User: The target is the PilH protein: MARIILIEDSPTDRAVFSQWLEKAGHTVVATDNAEEGLELIRSQAPDLVLMDVVLPGMSGFQATRALARDQATKDIPVLLVSTKGMETDKAWGLRQGASDYIVKPPREDDLIARIKQLVR

The starting design is a 67-residue minibinder: SPEETEDREIDLVDEAIADFYKRSAAAEGAGGDADKITEADFIRMVEEALINGGADDMLRQFRALLQ

Structure prediction before any mutation:
């Protein structure tokens, strides 16, 4: 069981992902922007961050880099989620410090399995 | 300092990507249902931002990522 911070600006995706994660036994705190998300991550020290790439304001890539540069958060795994399935997006996200990258819409079982691999 | 230069060049890439996604959303609103923003378009936009920003070292690193 993991404590997960979800950063997702789509109300529908935020609700769906939260429901899947809670059903799997995780504790989820969700927000709709990266700026608040970074504050939550620093204060709550989650076991994993689920991060949408496309966000208003600061992007998921920028937020991932900010986490990777901070000694307090650099070891927290970040799973990026994006509607774009481009290899360039994946490569750049991993370059910024993400642990993995999933294309929307994910299958529920795939998302939960990926999280299990990152948090064990 | 070299560290400040690298951070600025990384910020150029992140900003270009953010701008690309915002332009992508606008193009979708203009009537195309095709999410046909190609990887080549994405790469070109990022490279142009790096060239315009004089970020030659980051441009080389970004191109190496694509191999």
């Amino acid at each position: 069981m993991a404590r997960i911070i979800l950063i997702e600006d789509s109300p529908t995706d935020r609700a769906v992902f939260s429901q899947w994660l809670e059903k799997a036994g995780h504790t989820v705190v969700a927000t709709d922007n990266a700026e608040e998300g970074l504050e939550l991550i620093r204060s709550q020290a989650p076991d994993l961050v689920l991060m949408d790439v496309v966000l208003p304001g600061m992007s998921g890539f920028q937020a991932t880099r900010a986490l990777a540069r901070d000694q307090a958060t650099k070891d927290i795994p970040v799973l990026l989620v994006s509607t774009k399935g481009m290899e360039t997006d994946k490569a750049w996200g991993l370059r910024q410090g993400a642990s993995d990258y999933i294309v929307k819409p994910p299958r529920e079982d795939d998302l939960i399995a990926r999280i299990k691999q990152l948090v064990r | 300092s070299p560290e400040e230069t690298e951070d600025r060049e990384i910020d150029l890439v992140d900003e270009a990507i953010a701008d690309f996604y915002k332009r992508s959303a606008a193009a979708e609103g203009a009537g195309g249902d095709a999410d046909k923003i190609t990887e080549a378009d994405f790469i070109r936009m990022v490279e142009e931002a790096l060239i315009n920003g004089g970020a030659d070292d980051m441009l080389r690193q970004f191109r190496a990522l694509l191999q």

Where does it sit?

Model: Its three helices meet a surface that includes PilH's aromatic Phe61 and Trp92, basic Arg65 and Arg69, and the stretch from loop residues Lys84 and Met86 into helical Thr88 and Asp89. All structures and effects here are computed predictions, with no binding measurements behind them. Each candidate is compared with the baseline, the best design so far.

User: What does L66N do in the binder's third helix?

Model: Leu66 rests against the target's Thr88. The mutation is predicted to be harmful. No reliable pose emerges, but polar asparagine may be a poor substitute for leucine against threonine's methyl group.

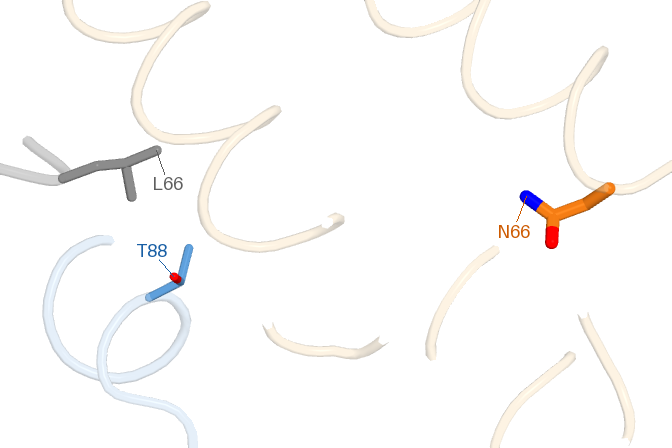
L66N is overlaid on the earlier pose near target Thr88, with the old side chain gray, the new one orange and the target's residues blue. Only one of the repeated predictions is pictured each time, with dashes for its possible hydrogen bonds; the text goes by what most predictions agree on, which may be fewer bonds.

User: And M58R, in the same helix?

Model: Met58 only grazes PilH's Arg95. Predicted affinity is lower with arginine. The binder's placement is uncertain, though repulsion between the two positive side chains is plausible.

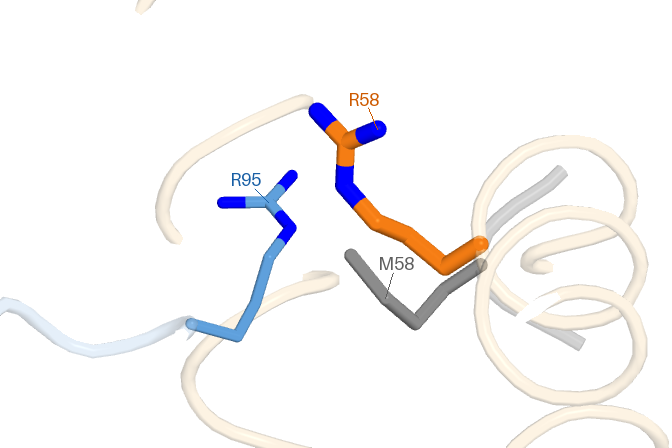
M58R is shown beside target Arg95.

User: What about E28D in helix 1?

Model: Glu28 forms a salt bridge with the target's Lys84. Predicted binding is essentially unchanged. Aspartate keeps the bridge, so the shorter acid apparently suffices. The baseline retains Glu28.

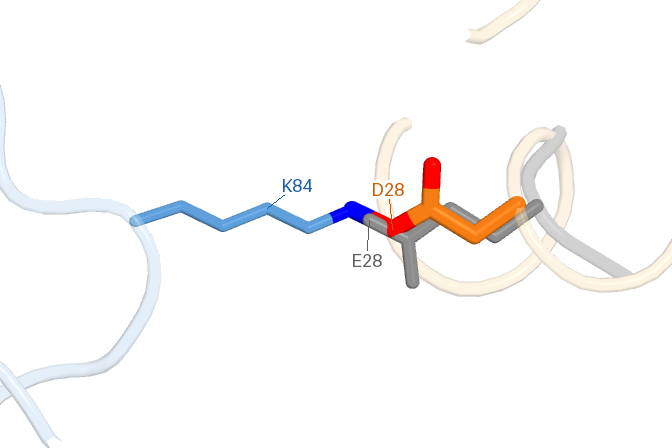
E28D appears with target Lys84, the old binder laid onto the new pose.

User: How does I43M fare in helix 2?

Model: Ile43 has only marginal contact with PilH's Thr88. Methionine reduces predicted binding. This candidate has no dependable pose, and the contacts do not explain the loss.

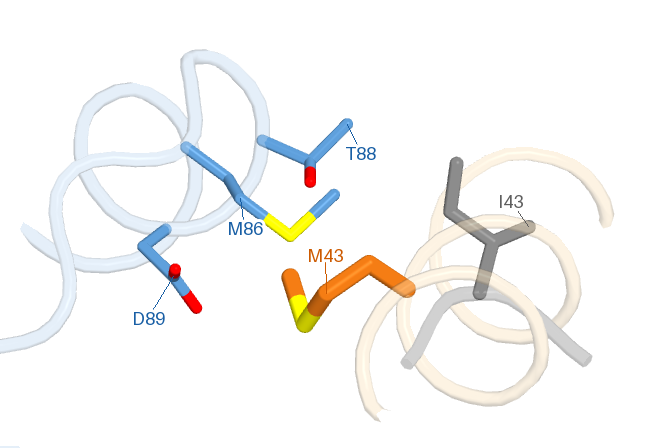
I43M is shown with target Met86, Thr88 and Asp89.

User: What happens with I10A in helix 1?

Model: Ile10 lies against the target's Arg65 and Trp92. The mutation is predicted to be helpful and enters the baseline. Alanine keeps both contacts, while binder Asp14 gains one with target Phe61. The smaller side chain may let the helix settle more snugly.

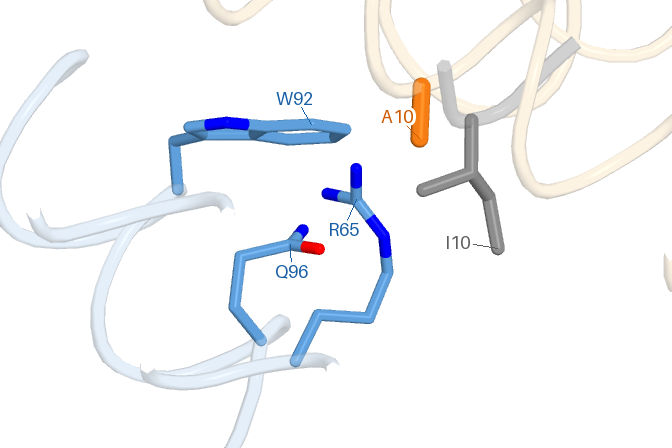
I10A is drawn among target Arg65, Trp92 and Gln96.

User: And A10Q at that position?

Model: Ala10 sits against PilH's Arg65 and Trp92. Predicted affinity is much lower with glutamine, so alanine stays. The complex cannot be placed reliably, but the ranking suggests a tight spot favoring a small, nonpolar residue.

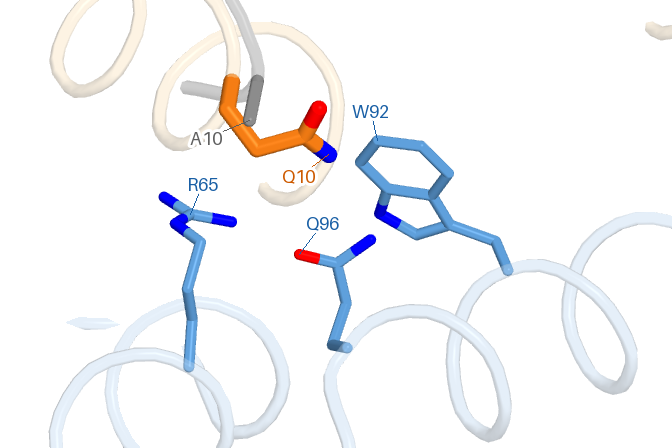
A10Q is overlaid on the earlier pose near target Arg65, Trp92 and Gln96.

User: What do Y21E and Q61Y do together?

Model: In this baseline, Tyr21 of helix 1 touches the target's Val54 and hydrogen-bonds to its Ser82, Asp89, Tyr101 and Lys84 backbone. Binder Gln61, in helix 3, hydrogen-bonds to target Arg95. The pair is predicted to be very harmful, leaving no trustworthy pose. Replacing a ring with an acid near PilH's Asp89 could cost packing and add repulsion, but neither mutation can be blamed individually.

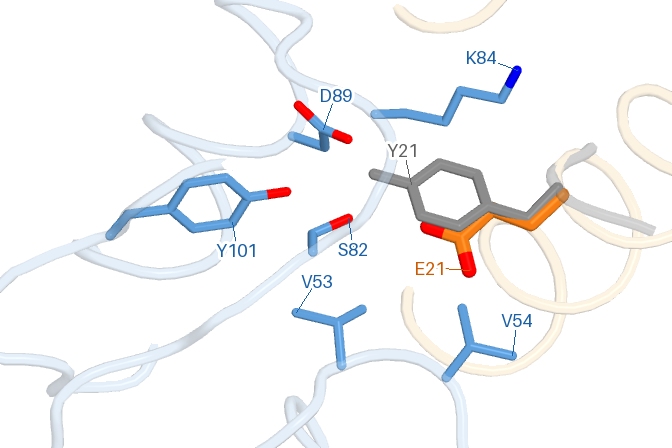
Y21E is overlaid on the earlier pose near target Val54, Ser82, Lys84, Asp89 and Tyr101.

User: How about S24K in helix 1?

Model: Ser24 hydrogen-bonds to PilH's Lys84. Lysine is predicted to be harmless, without benefit, and is not kept. It just brushes target Met86. Binder Tyr21 loses its contact with target Val54 and its hydrogen bond to target Ser82, and binder Glu28 loses its salt bridge, suggesting these interactions are dispensable.

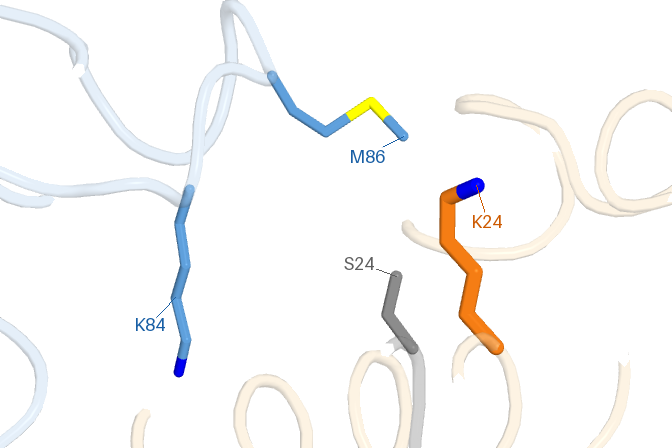
S24K is shown with target Lys84 and Met86.

User: What does D14Q do in that helix?

Model: Asp14 touches the target's Phe61 and Gln62, forms a salt bridge with its Arg65 and hydrogen-bonds to its Trp92. Predicted binding is greatly reduced. The new contacts are uncertain, but a longer, neutral side chain probably cannot sustain that network.

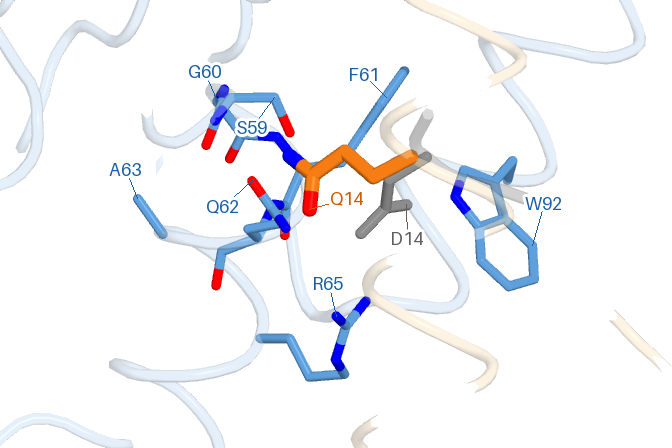
D14Q is overlaid on the earlier pose near target Phe61, Gln62, Arg65 and Trp92.

User: And M58Q, back in helix 3?

Model: Met58 now leans on PilH's Trp92. This candidate has lower predicted affinity and no well-defined pose. Since arginine also does worse, the position seems to prefer hydrophobic character, whether for the interface or the binder's own core.

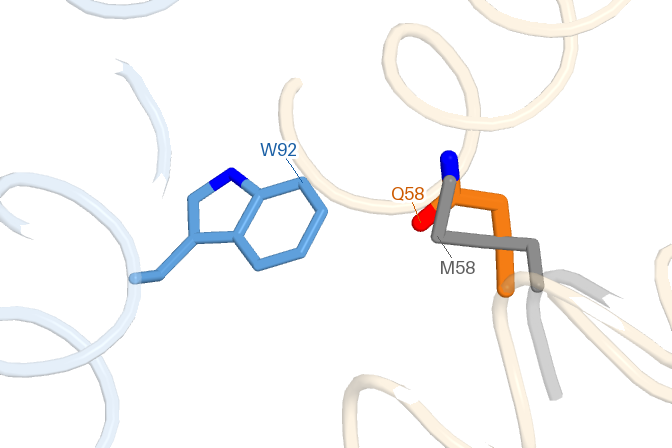
M58Q appears beside target Trp92.

User: What about D14V?

Model: Asp14 links the target's Arg65 and Trp92 through its carboxylate. Valine is predicted to be very harmful. No convincing arrangement results, plausibly because valine's side chain can form neither the salt bridge nor the hydrogen bond.

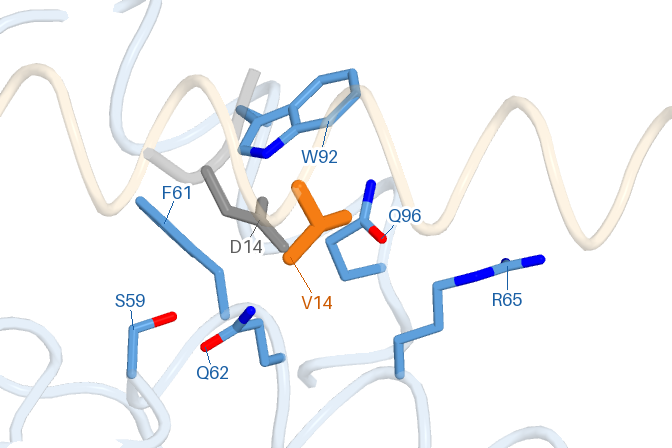
D14V is drawn with target Phe61, Gln62, Arg65 and Trp92.

User: How does F42L fare in helix 2?

Model: Phe42 presses against PilH's Met86 and Thr88. Predicted affinity is much higher, and Leu42 joins Ala10 in the baseline. Leucine touches the same residues, so the contacts alone do not explain the gain. It may fit the space better than a rigid ring.

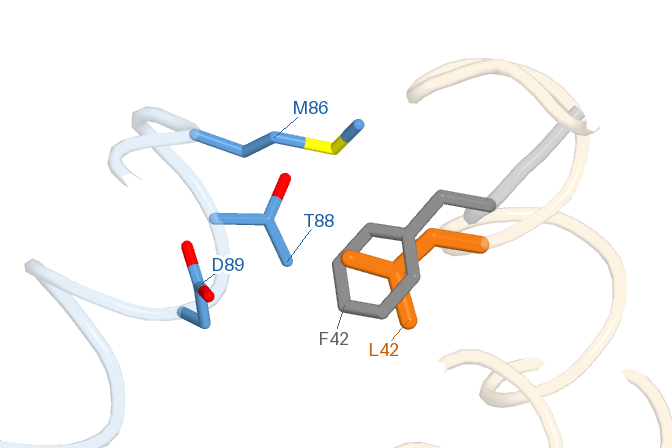
F42L is shown with target Met86, Thr88 and Asp89.

User: And V13I in helix 1?

Model: Val13 contacts the target's Trp92. Predicted binding is about the same, so valine stays. Isoleucine meets the same ring, and its extra carbon seems to add little.

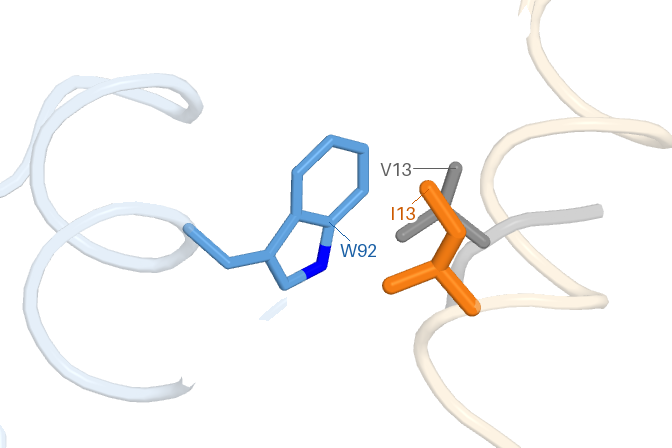
V13I appears next to target Trp92.

User: What happens with D14W?

Model: Asp14 still bonds with PilH's Arg65 and Trp92 while touching its Phe61 and Gln62. With tryptophan, predicted affinity is far lower. The ring keeps the latter two contacts but loses the salt bridge and hydrogen bond, suggesting that bulk cannot replace them.

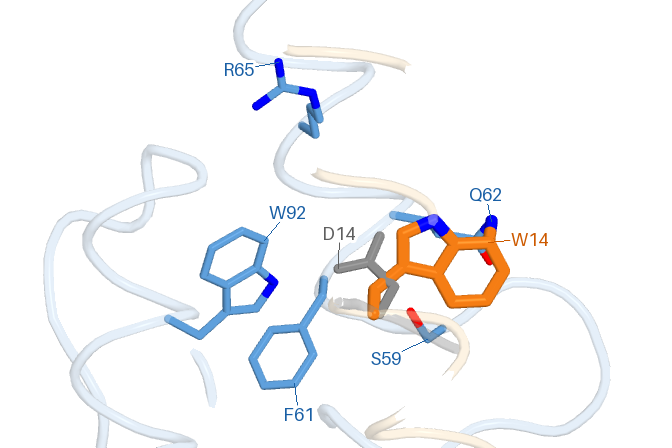
D14W is drawn among target Phe61, Gln62, Arg65 and Trp92.

User: What about D11E, one helical turn away?

Model: Asp11 makes a salt bridge with the target's Arg65. The mutation is predicted to be harmless, with no gain, and is not carried forward. Glutamate only skims PilH's Gln62 and Arg65, so this bridge appears nonessential.

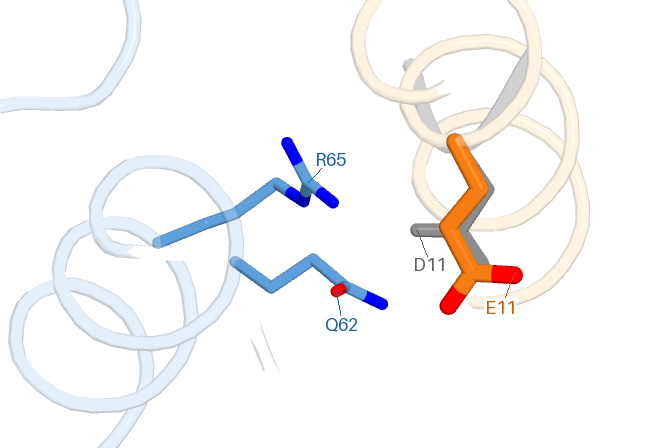
D11E is shown with target Gln62 and Arg65.

User: And L42T?

Model: Leu42 nestles against PilH's Met86 and Thr88. Predicted binding is reduced, so leucine stays. Threonine keeps only the Thr88 contact. Binder Phe20 also loses target Met86 and binder Glu28 loses its salt bridge, although binder Lys22 gains contact with target Val54. Threonine is probably too small and polar to cover this patch.

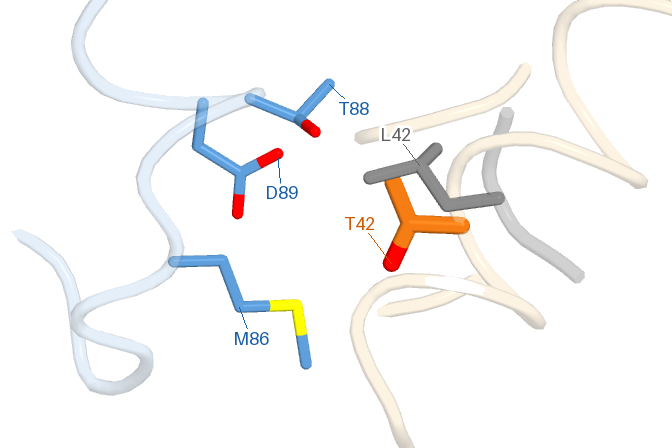
L42T appears with target Met86, Thr88 and Asp89.

User: What does S24R do?

Model: Ser24 still hydrogen-bonds to the target's Lys84. Predicted binding is improved, making this candidate the baseline. Arginine lies against target Met86, while binder Tyr21 and Glu28 lose the same interactions as with lysine. Its broader tip may cover the methionine better than lysine's, though the two mutations are made on different baselines.

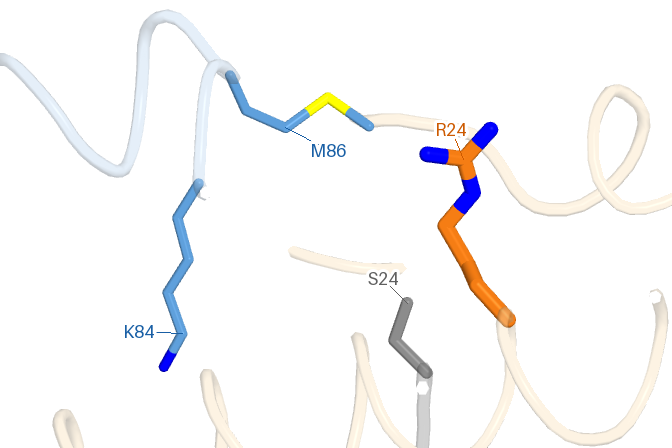
S24R is drawn beside target Lys84 and Met86.

User: How do D7E and D11N fare together in helix 1?

Model: Asp7 forms salt bridges with PilH's Arg65 and Arg69, and binder Asp11 pairs with that same Arg65 and hydrogen-bonds to target Gln62. The combination is predicted to be helpful, and both mutations are kept. Glu7 retains both bridges, Asn11 hydrogen-bonds to target Gln62 and Arg65, and binder Glu6 loses a bridge to target Arg69. Longer reach and less crowding of negative charge may contribute, but the two effects cannot be separated.

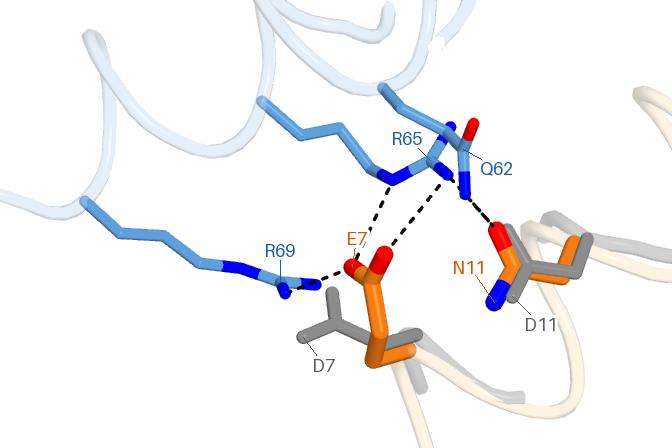
D7E and D11N are shown with target Gln62, Arg65 and Arg69.

User: Which design ranks best overall?

Model: The one carrying D7E, I10A, D11N, S24R and F42L, with a confidently modelled interface and much higher predicted affinity than the start: SPEETEEREANLVDEAIADFYKRRAAAEGAGGDADKITEADLIRMVEEALINGGADDMLRQFRALLQ

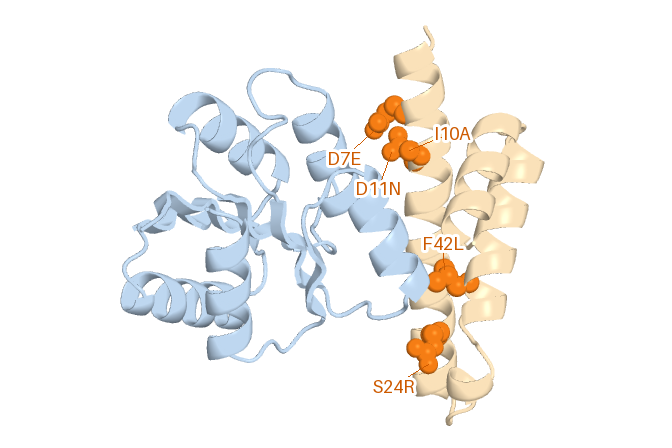
The whole final complex shows the target in pale blue and the binder in pale orange, with side chains that differ from the start as orange spheres.

User: What does PilH want from a binder?

Model: Along helix 1, the predictions favor a small residue at position 10 and aspartate at 14, which ties together the target's Arg65 and Trp92. Aliphatic residues at 13 and 17 flank that tryptophan, and Glu7 with Asn11 suits the target's Gln62, Arg65 and Arg69.

Around PilH's Met86 and Thr88, they favor a medium-sized hydrophobic residue, leucine, at binder position 42 and arginine at 24. Nonpolar Met58 and Leu66 are preferred in helix 3. The binder's Phe20, Phe62 and Leu65 add modelled packing, and its Tyr21, Glu39 and Gln61 add hydrogen bonds, though no candidate tests any of these alone.

The predictions argue against replacing Asp14, enlarging Ala10, putting polar residues at 42, 58 or 66, using methionine at 43, or combining Y21E with Q61Y.